Nanobody mutations against a bacterial acylphosphatase

Target, bacterial acylphosphatase: MSKVCTIAWVHGMVQGVGFRYSTQREALRLGLTGYARNLDDGSVEVLACGEAERVETLIAWLKAGGPRSARVDKVLTQPHQPDREYADFGIRY

Starting nanobody: QLQLVESGGGLVQPGGSLRLSCEASGFTFSISVMGWYRQAPGKQRELVAFIDGDGDTLYADSVKGRFTISRDNAKNTVYLQMNSLRPEDTAIYYCAKLVPPPGIGGGGGYAYWGKGTPVTVSS

Predicted starting complex, target first:
């Protein structure tokens, strides 16, 4: 199995603009699991797990600006192996 | 045991420079997103600069063009070069590691931070 996980920290105008919901919809379209959650510094943390090409596609979508309702200024990424398996793509608070 | 040890703070005149260092241990440094927050007295903590394992950087607008973040993976160290310092840069500067999802303690739930190094910019 070539399942991989990546964490992305998305900075910009990304909270309160439907960004987590749009990210969830895009992740589900790509068959990815994980979550999107708001952080106290104004960023959104996105964990994406699945086939490497599908994960890379989601990360590229985020770096290209995500949904039109948001302004993405920068995306910082880290490879990640979670300590639990994610069966869906959820919104976390 | 995860540790972040900041150094390089001090007292400097406006227009001066300082270089902060943060030596890290207890985790895989080369893939981690590392950086700096700061907190001035009576103010909320704010992001200053961050760098990921690929070298992509993020700066707060208030420091862009004056501060440069860099990392040395061989020394497990992240640096903040602070030039053209202003009185409003006065704060405690905290080295930080962004924390993956639950299971790791420390900092504010999404970041693990050191004890901080104070920087004072005044005449």
């Amino acid at each position: 199995m070539s399942k991989v996980c990546t964490i992305a920290w998305v900075h910009g105008m990304v909270q309160g603009v439907g960004f987590r919901y749009s990210t969830q919809r895009e992740a589900l379209r790509l068959g990815l699991t994980g979550y999107a959650r708001n952080l106290d510094d104004g960023s959104v943390e996105v964990l994406a797990c699945g086939e490497a090409e599908r994960v890379e596609t989601l990360i590229a979508w985020l770096k290209a600006g995500g949904p039109r309702s948001a302004r993405v200024d920068k995306v910082l990424t880290q490879p990640h192996q979670p300590d639990r398996e994610y069966a869906d793509f959820g919104i976390r608070y | 045991q995860l540790q972040l040890v900041e150094s390089g703070g001090g007292l400097v005149q406006p227009g001066g420079s300082l270089r902060l260092s943060c030596e890290a241990s207890g985790f895989t440094f080369s893939i981690s997103v590392m950086g700096w927050y700061r907190q001035a007295p009576g103010k909320q903590r704010e992001l200053v600069a961050f760098i990921d394992g690929d070298g992509d950087t993020l700066y707060a607008d208030s420091v862009k063009g004056r501060f440069t973040i860099s990392r040395d993976n061989a020394k497990n160290t992240v640096y903040l070069q602070m030039n053209s310092l202003r009185p409003e840069d006065t704060a405690i500067y905290y080295c930080a590691k962004l924390v993956p999802p639950p299971g790791i303690g420390g900092g504010g739930g999404y970041a693990y931070w050191g004890k901080g190094t104070p920087v004072t910019v005044s005449s």

The site lay mostly on the target's strands, including Trp9, His11, Arg37, Glu45 and Lys74 through His80, with Asp40 and Asp41 in a loop and Lys63 in a helix. Numbering is sequential along each chain and follows no antibody scheme. All structures and outcomes here were computed predictions, not laboratory measurements.

1. The first step combined V33F, D52R, T57W and P102K. Binder Val33 had rested against target Trp9 and Leu76, Asp52 had hydrogen-bonded to the Thr77 backbone, Thr57 had a backbone bond to Lys74, and Pro102 had grazed Asp83. With these in place, predicted engagement was far worse than for the start, which remained the running best. No reliable pose emerged. The larger side chains may have crowded the strands, but no single mutation could be blamed.

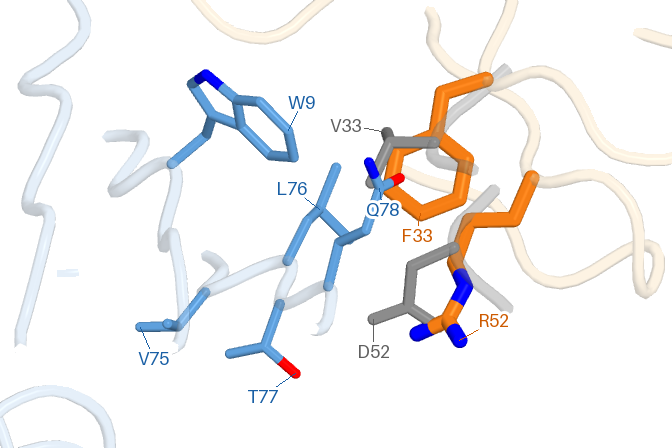
V33F and D52R near target Trp9 and Val75 through Gln78, with old side chains gray, new ones orange and target residues blue. Dashes in these pictures mark polar contacts in a single prediction; the text counts only contacts that most of the models share.

2. G53H replaced a CDR2 glycine that had brushed target Thr77. When it was introduced, predicted binding weakened, and it was dropped. His53 bonded to the Thr77 backbone and lay against Pro79, while CDR3 contacts rearranged and binder Tyr110 left target Asp40. That shift may have outweighed the local gain.

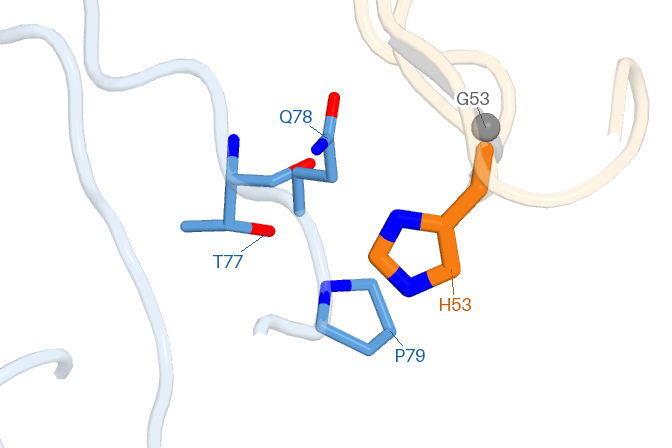
G53H beside target Thr77, Gln78 and Pro79.

3. L98R changed a CDR3 leucine that had leaned on target Trp9. The binder carrying it outperformed the start in predicted binding and became the running best. Arg98 kept the Trp9 contact, hydrogen-bonded to His11 and Ser43, and formed a salt bridge with Asp41. Its aliphatic stem probably stood in for leucine while its charged tip reached the polar residues nearby.

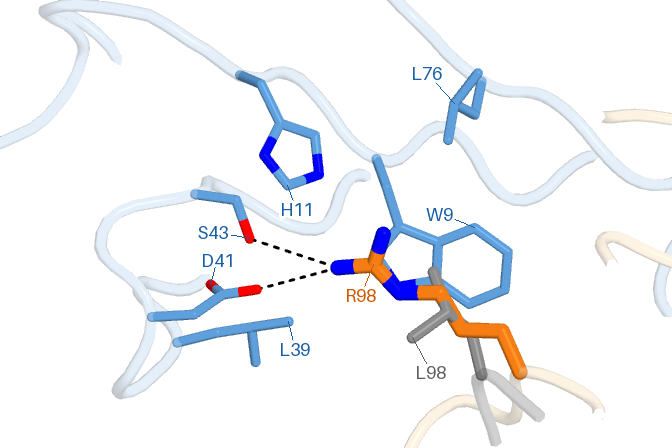
L98R among target Trp9, His11, Asp41 and Ser43.

4. G106R altered a CDR3 glycine with no lasting target contact. With it installed, the design was predicted to be an equivalent binder, so Gly106 stayed. The arginine likewise found no steady partner.

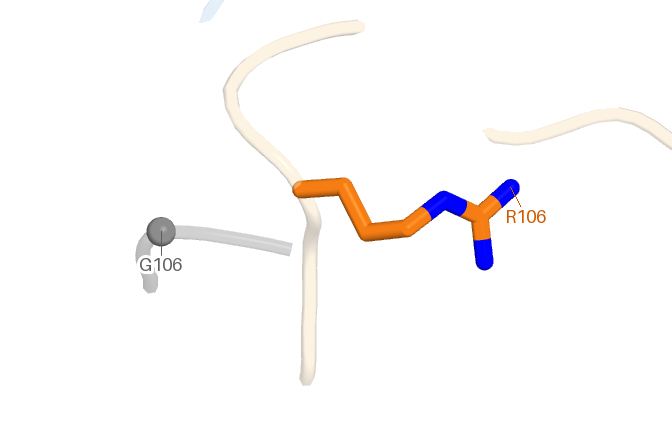
G106R, with the old binder overlaid on the new pose and no target residue close enough to draw.

5. R98P replaced the binder arginine that had engaged target Trp9, His11, Asp41 and Ser43. With proline in place, modelled engagement was worse, and Arg98 stayed. Pro98 touched only Trp9, and binder Pro101 lost a backbone bond to target Arg37. As with leucine, nonpolar contact alone seemed to offer less here.

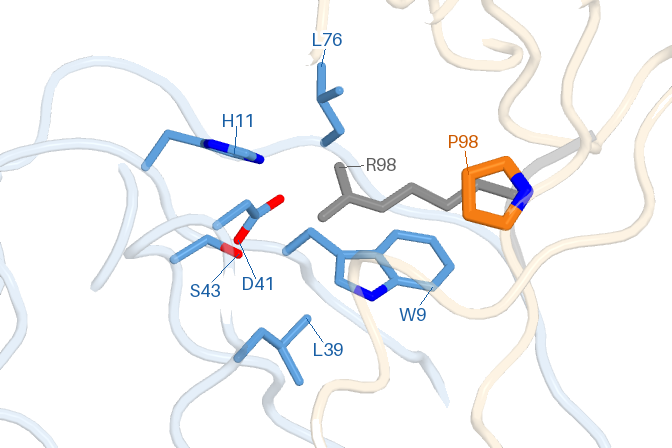
R98P among target Trp9, His11, Asp41 and Ser43.

6. P101V changed a CDR3 proline that had lain against target Arg37 and Leu39, with a backbone bond to Arg37. On its introduction, predicted binding improved, giving a new running best. Val101 still touched Leu39 but made its backbone bond with Glu45. Unlike proline, valine has an amide hydrogen and a less constrained backbone, either of which may have allowed this pairing.

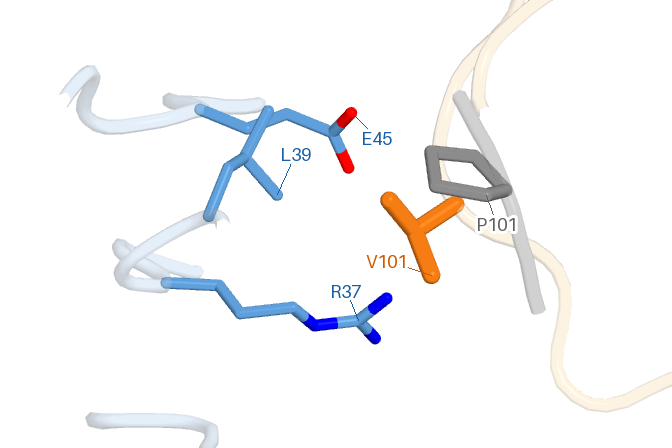
P101V beside target Arg37, Leu39 and Glu45.

7. S32N changed a CDR1 serine that had grazed target Gln78. This variant roughly matched the running best in predicted binding and was not kept. Asn32 made the same marginal contact.

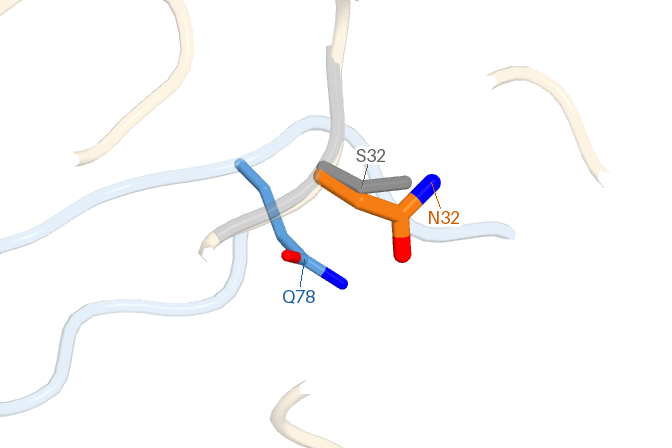
S32N beside target Gln78.

8. D52I, L58Y and K97S came together. Binder Asp52 had contacted target Leu76 and the Thr77 backbone, Leu58 had nestled against His11, Lys74 and Leu76, and Lys97 had brushed Gln78. With these installed, the design was predicted to be a far inferior binder and was discarded. It could not be placed reliably on the target. Isoleucine's inability to replace aspartate's hydrogen bond, or tyrosine's bulk, may have contributed.

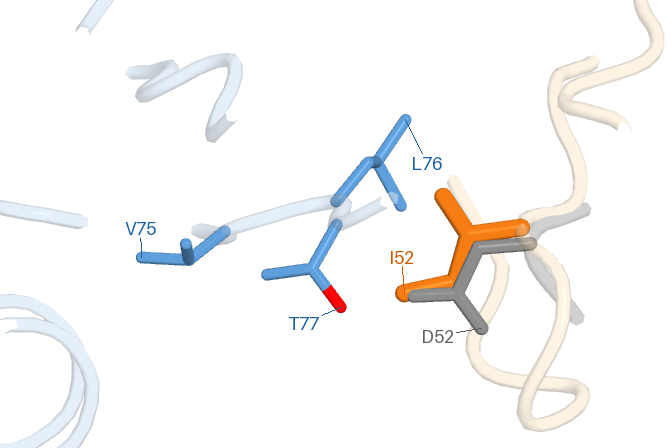
D52I overlaid on the earlier design's pose, near target Val75, Leu76 and Thr77.

9. R98L, V99K and P100Y altered CDR3. Arg98 had held its polar network beside target Trp9, Val99 had skimmed Trp9 and Glu45, and Pro100 had rested on Ile7 and His80. With these in place, computed engagement was far worse, and none was kept. Leu98 retained only Trp9, while Lys99 and Tyr100 touched what their predecessors had. Binder Phe50 also left target Leu76, and Val101 left Leu39. Given step 3, losing the arginine probably explained part of the drop.

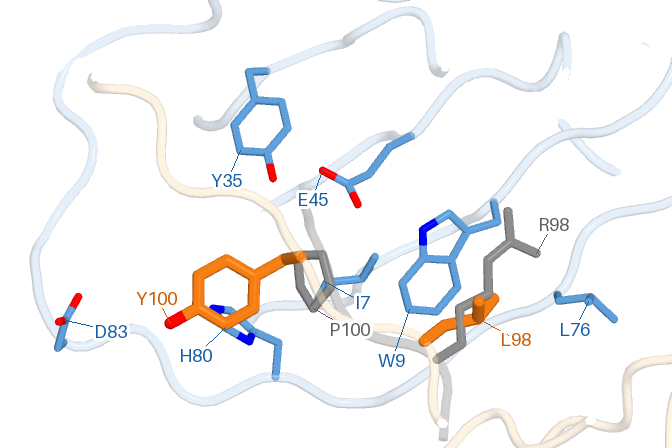
P100Y and R98L near target Ile7, Trp9 and His80.

10. G106R was tried with Val101 now present, the glycine still lacking a steady partner. When it was introduced, predicted binding stayed about the same, and the running best stood. Arg106 only brushed target Asp40, apparently too loosely for the opposite charges to help.

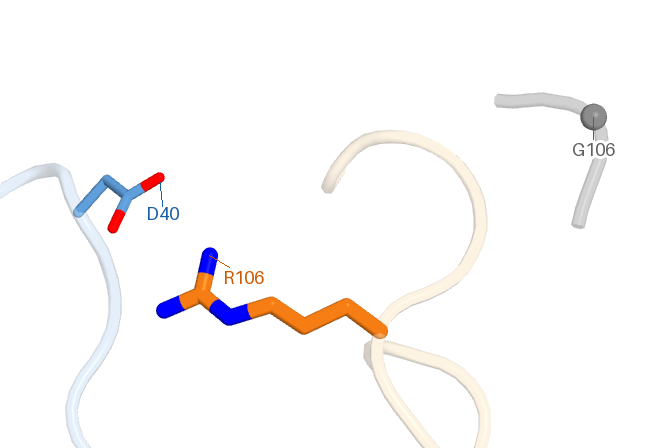
G106R near target Asp40, with the old binder overlaid on the new pose.

11. G103S changed another CDR3 glycine without a stable contact. The binder carrying it matched the running best in predicted binding and was set aside. Ser103 hydrogen-bonded to target Asp83, perhaps gaining little over bonding to water.

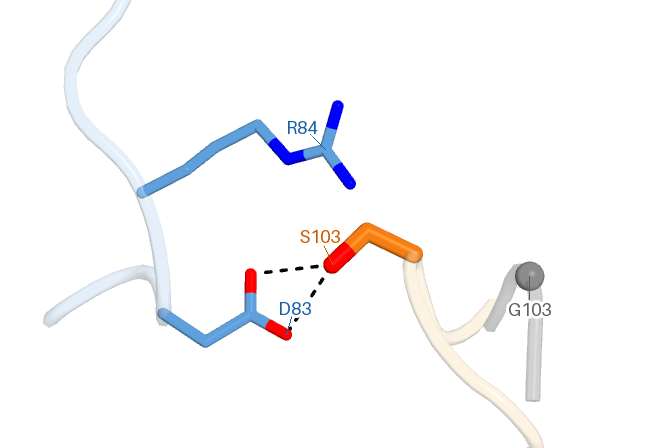
G103S near target Asp83 and Arg84.

12. This step combined S32Y, L58H and K97H. Binder Ser32 and Lys97 had grazed target Gln78, and Leu58 had touched His11, Lys74 and Leu76. With these installed, the modelled binder was far inferior and was dropped. Tyr32 settled against Gln78, His97 had no regular partner, and His58 hydrogen-bonded to His11 but lost Lys74 and Leu76. CDR3 contacts with target Leu39 and Asp40 also suffered. Losing leucine's nonpolar packing was a plausible cause, though this step did not isolate it.

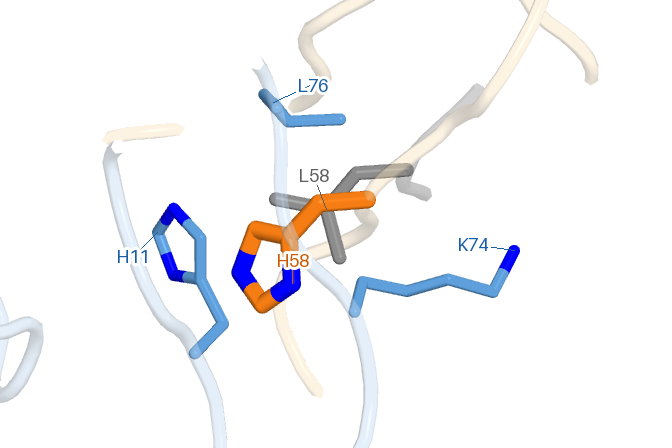
L58H beside target His11, Lys74 and Leu76.

13. P102S replaced a CDR3 proline that had no persistent contact. With serine in place, the target was predicted to be engaged about as well as before, and Pro102 stayed. Ser102 found no partner either.

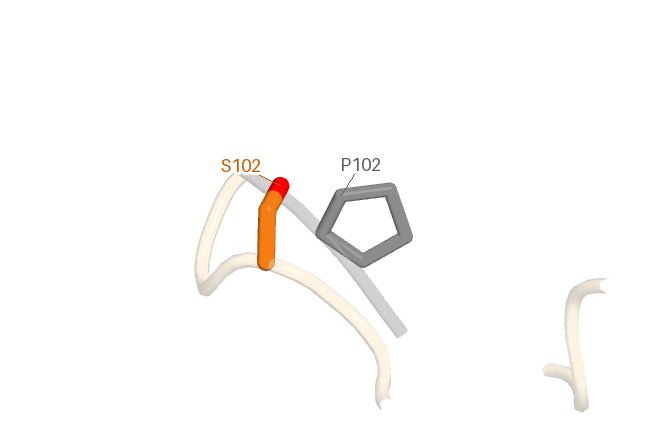
P102S, with no target residue near enough to draw.

14. G105P changed a CDR3 glycine that had no hold on the target. Once it was introduced, expected binding stayed about the same, and it was not kept. Pro105 also made no steady contact, suggesting that stiffening here was merely tolerated.

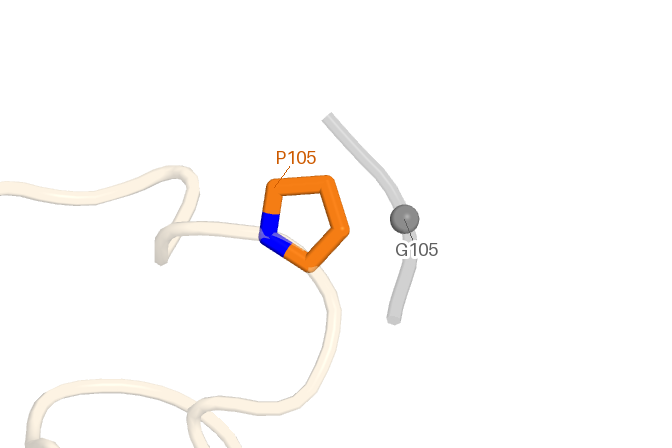
G105P, with the old binder overlaid on the new pose and no target residue within drawing range.

15. V99I, P102S and G109S were combined in CDR3. Val99 had skimmed target Trp9 and Glu45, while the others had lacked stable contacts. This variant outperformed the running best in predicted binding and replaced it. Ile99 kept the same light contacts, Ser102 lay against Tyr35, and Ser109 made a backbone hydrogen bond with Asp40. These additions may have anchored the loop. P102S alone had been neutral, so the gain seemed to need at least one of its companions.

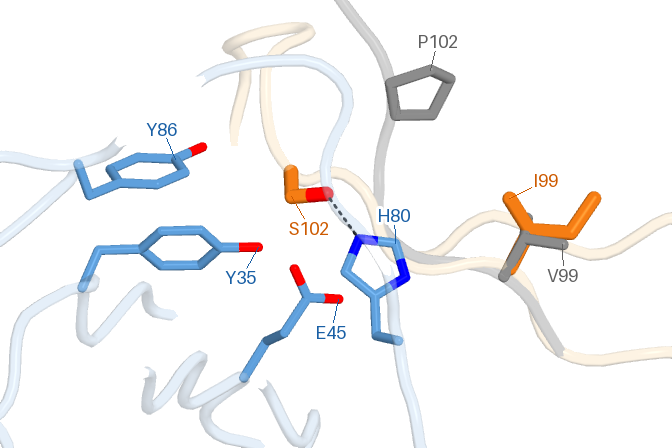
P102S and V99I near target Tyr35, Glu45, His80 and Tyr86, with the old binder overlaid on the new pose.

16. L58G removed the CDR2 side chain that had sat against target His11, Lys74 and Leu76. When it was introduced, predicted binding weakened greatly, and Leu58 stayed. Gly58 scarcely reached Lys74. Binder Asp56 lost its salt bridge to target Lys63 and Ser102 left Tyr35, and new contacts, such as binder Phe50 with target His11, did not compensate. Leucine probably filled this patch and helped seat the binder.

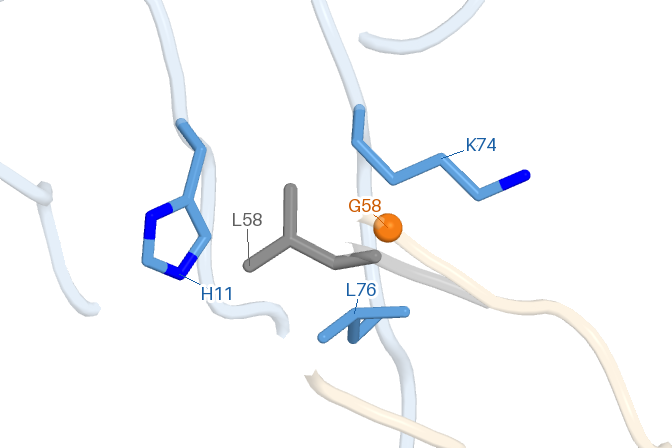
L58G beside target His11, Lys74 and Leu76.

17. S32N was tried again, with binder Ser32 still grazing target Gln78. The resulting binder about equalled the running best in modelled binding and was not retained. Asn32 again made only glancing contact.

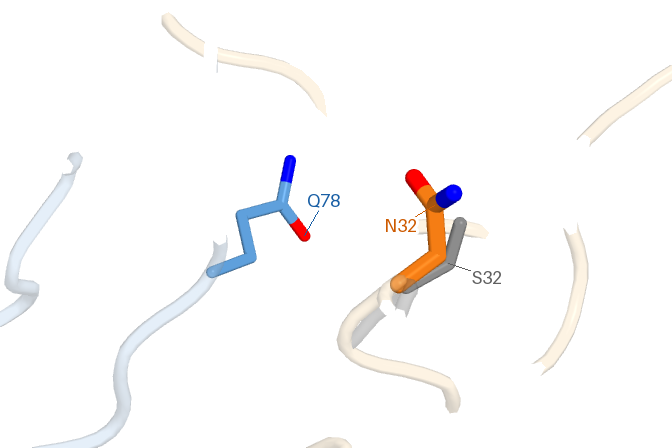
S32N next to target Gln78.

18. S32N was combined with I104V, G106R and A111F. Binder Ser32 had brushed target Gln78 and Gly106 had brushed Arg37, while Ile104 and Ala111 had no steady partners. With these installed, the design was predicted to be a superior binder and became the running best. The mutated positions gained no contacts, although binder Val101 now rested against target Glu45. The contacts did not clearly explain the gain, and no single mutation could be credited.

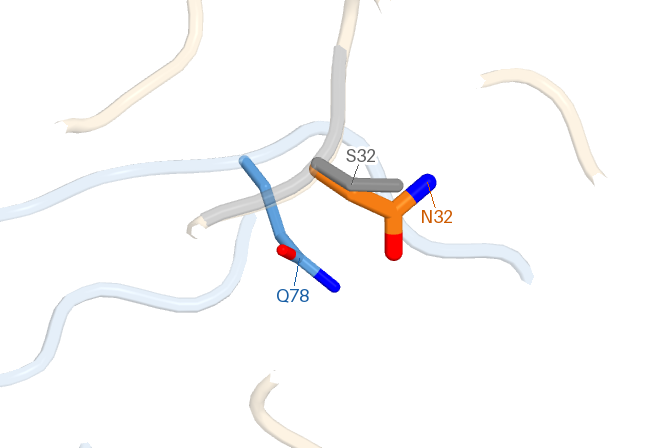
S32N with target Gln78.

The best design overall came from step 18 and carried S32N, L98R, V99I, P101V, P102S, I104V, G106R, G109S and A111F. Its interface was modelled with confidence, and it was predicted to bind far better than the start.

Final nanobody: QLQLVESGGGLVQPGGSLRLSCEASGFTFSINVMGWYRQAPGKQRELVAFIDGDGDTLYADSVKGRFTISRDNAKNTVYLQMNSLRPEDTAIYYCAKRIPVSGVGRGGSYFYWGKGTPVTVSS

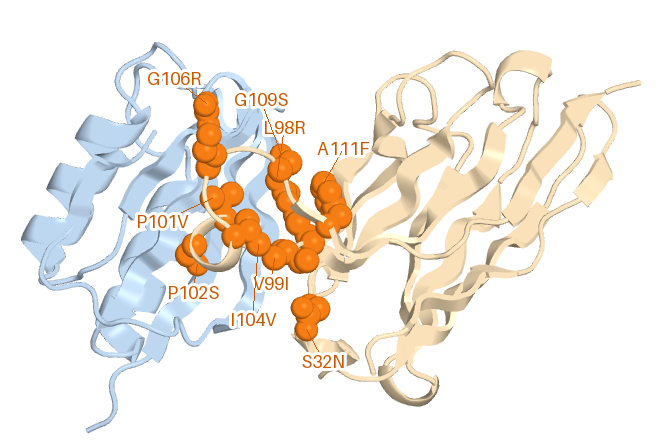
The whole final complex, with the target pale blue, the binder pale orange and side chains that differ from the start as orange spheres.

The predictions favored arginine at binder position 98, lying against target Trp9 and reaching His11, Ser43 and Asp41, and leucine at 58, against His11 and Lys74. They preferred valine to proline at 101, with a backbone bond to target Glu45. Serines at 102 and 109 reached target Tyr35, His80 and Asp40, though their support came only from a combination. Binder Ile31, Val33, Phe50 and Pro100 supplied nonpolar contact with the strands, while Asp52 bonded to the target's Thr77 backbone and Asp56 paired with Lys63.

The predictions disfavored leucine or proline at 98, glycine at 58, histidine at 53, and the combinations that replaced Asp52 or put aromatic rings at 33 or 58. Single mutations at loosely engaged positions 32, 102, 103, 105 and 106 made little predicted difference.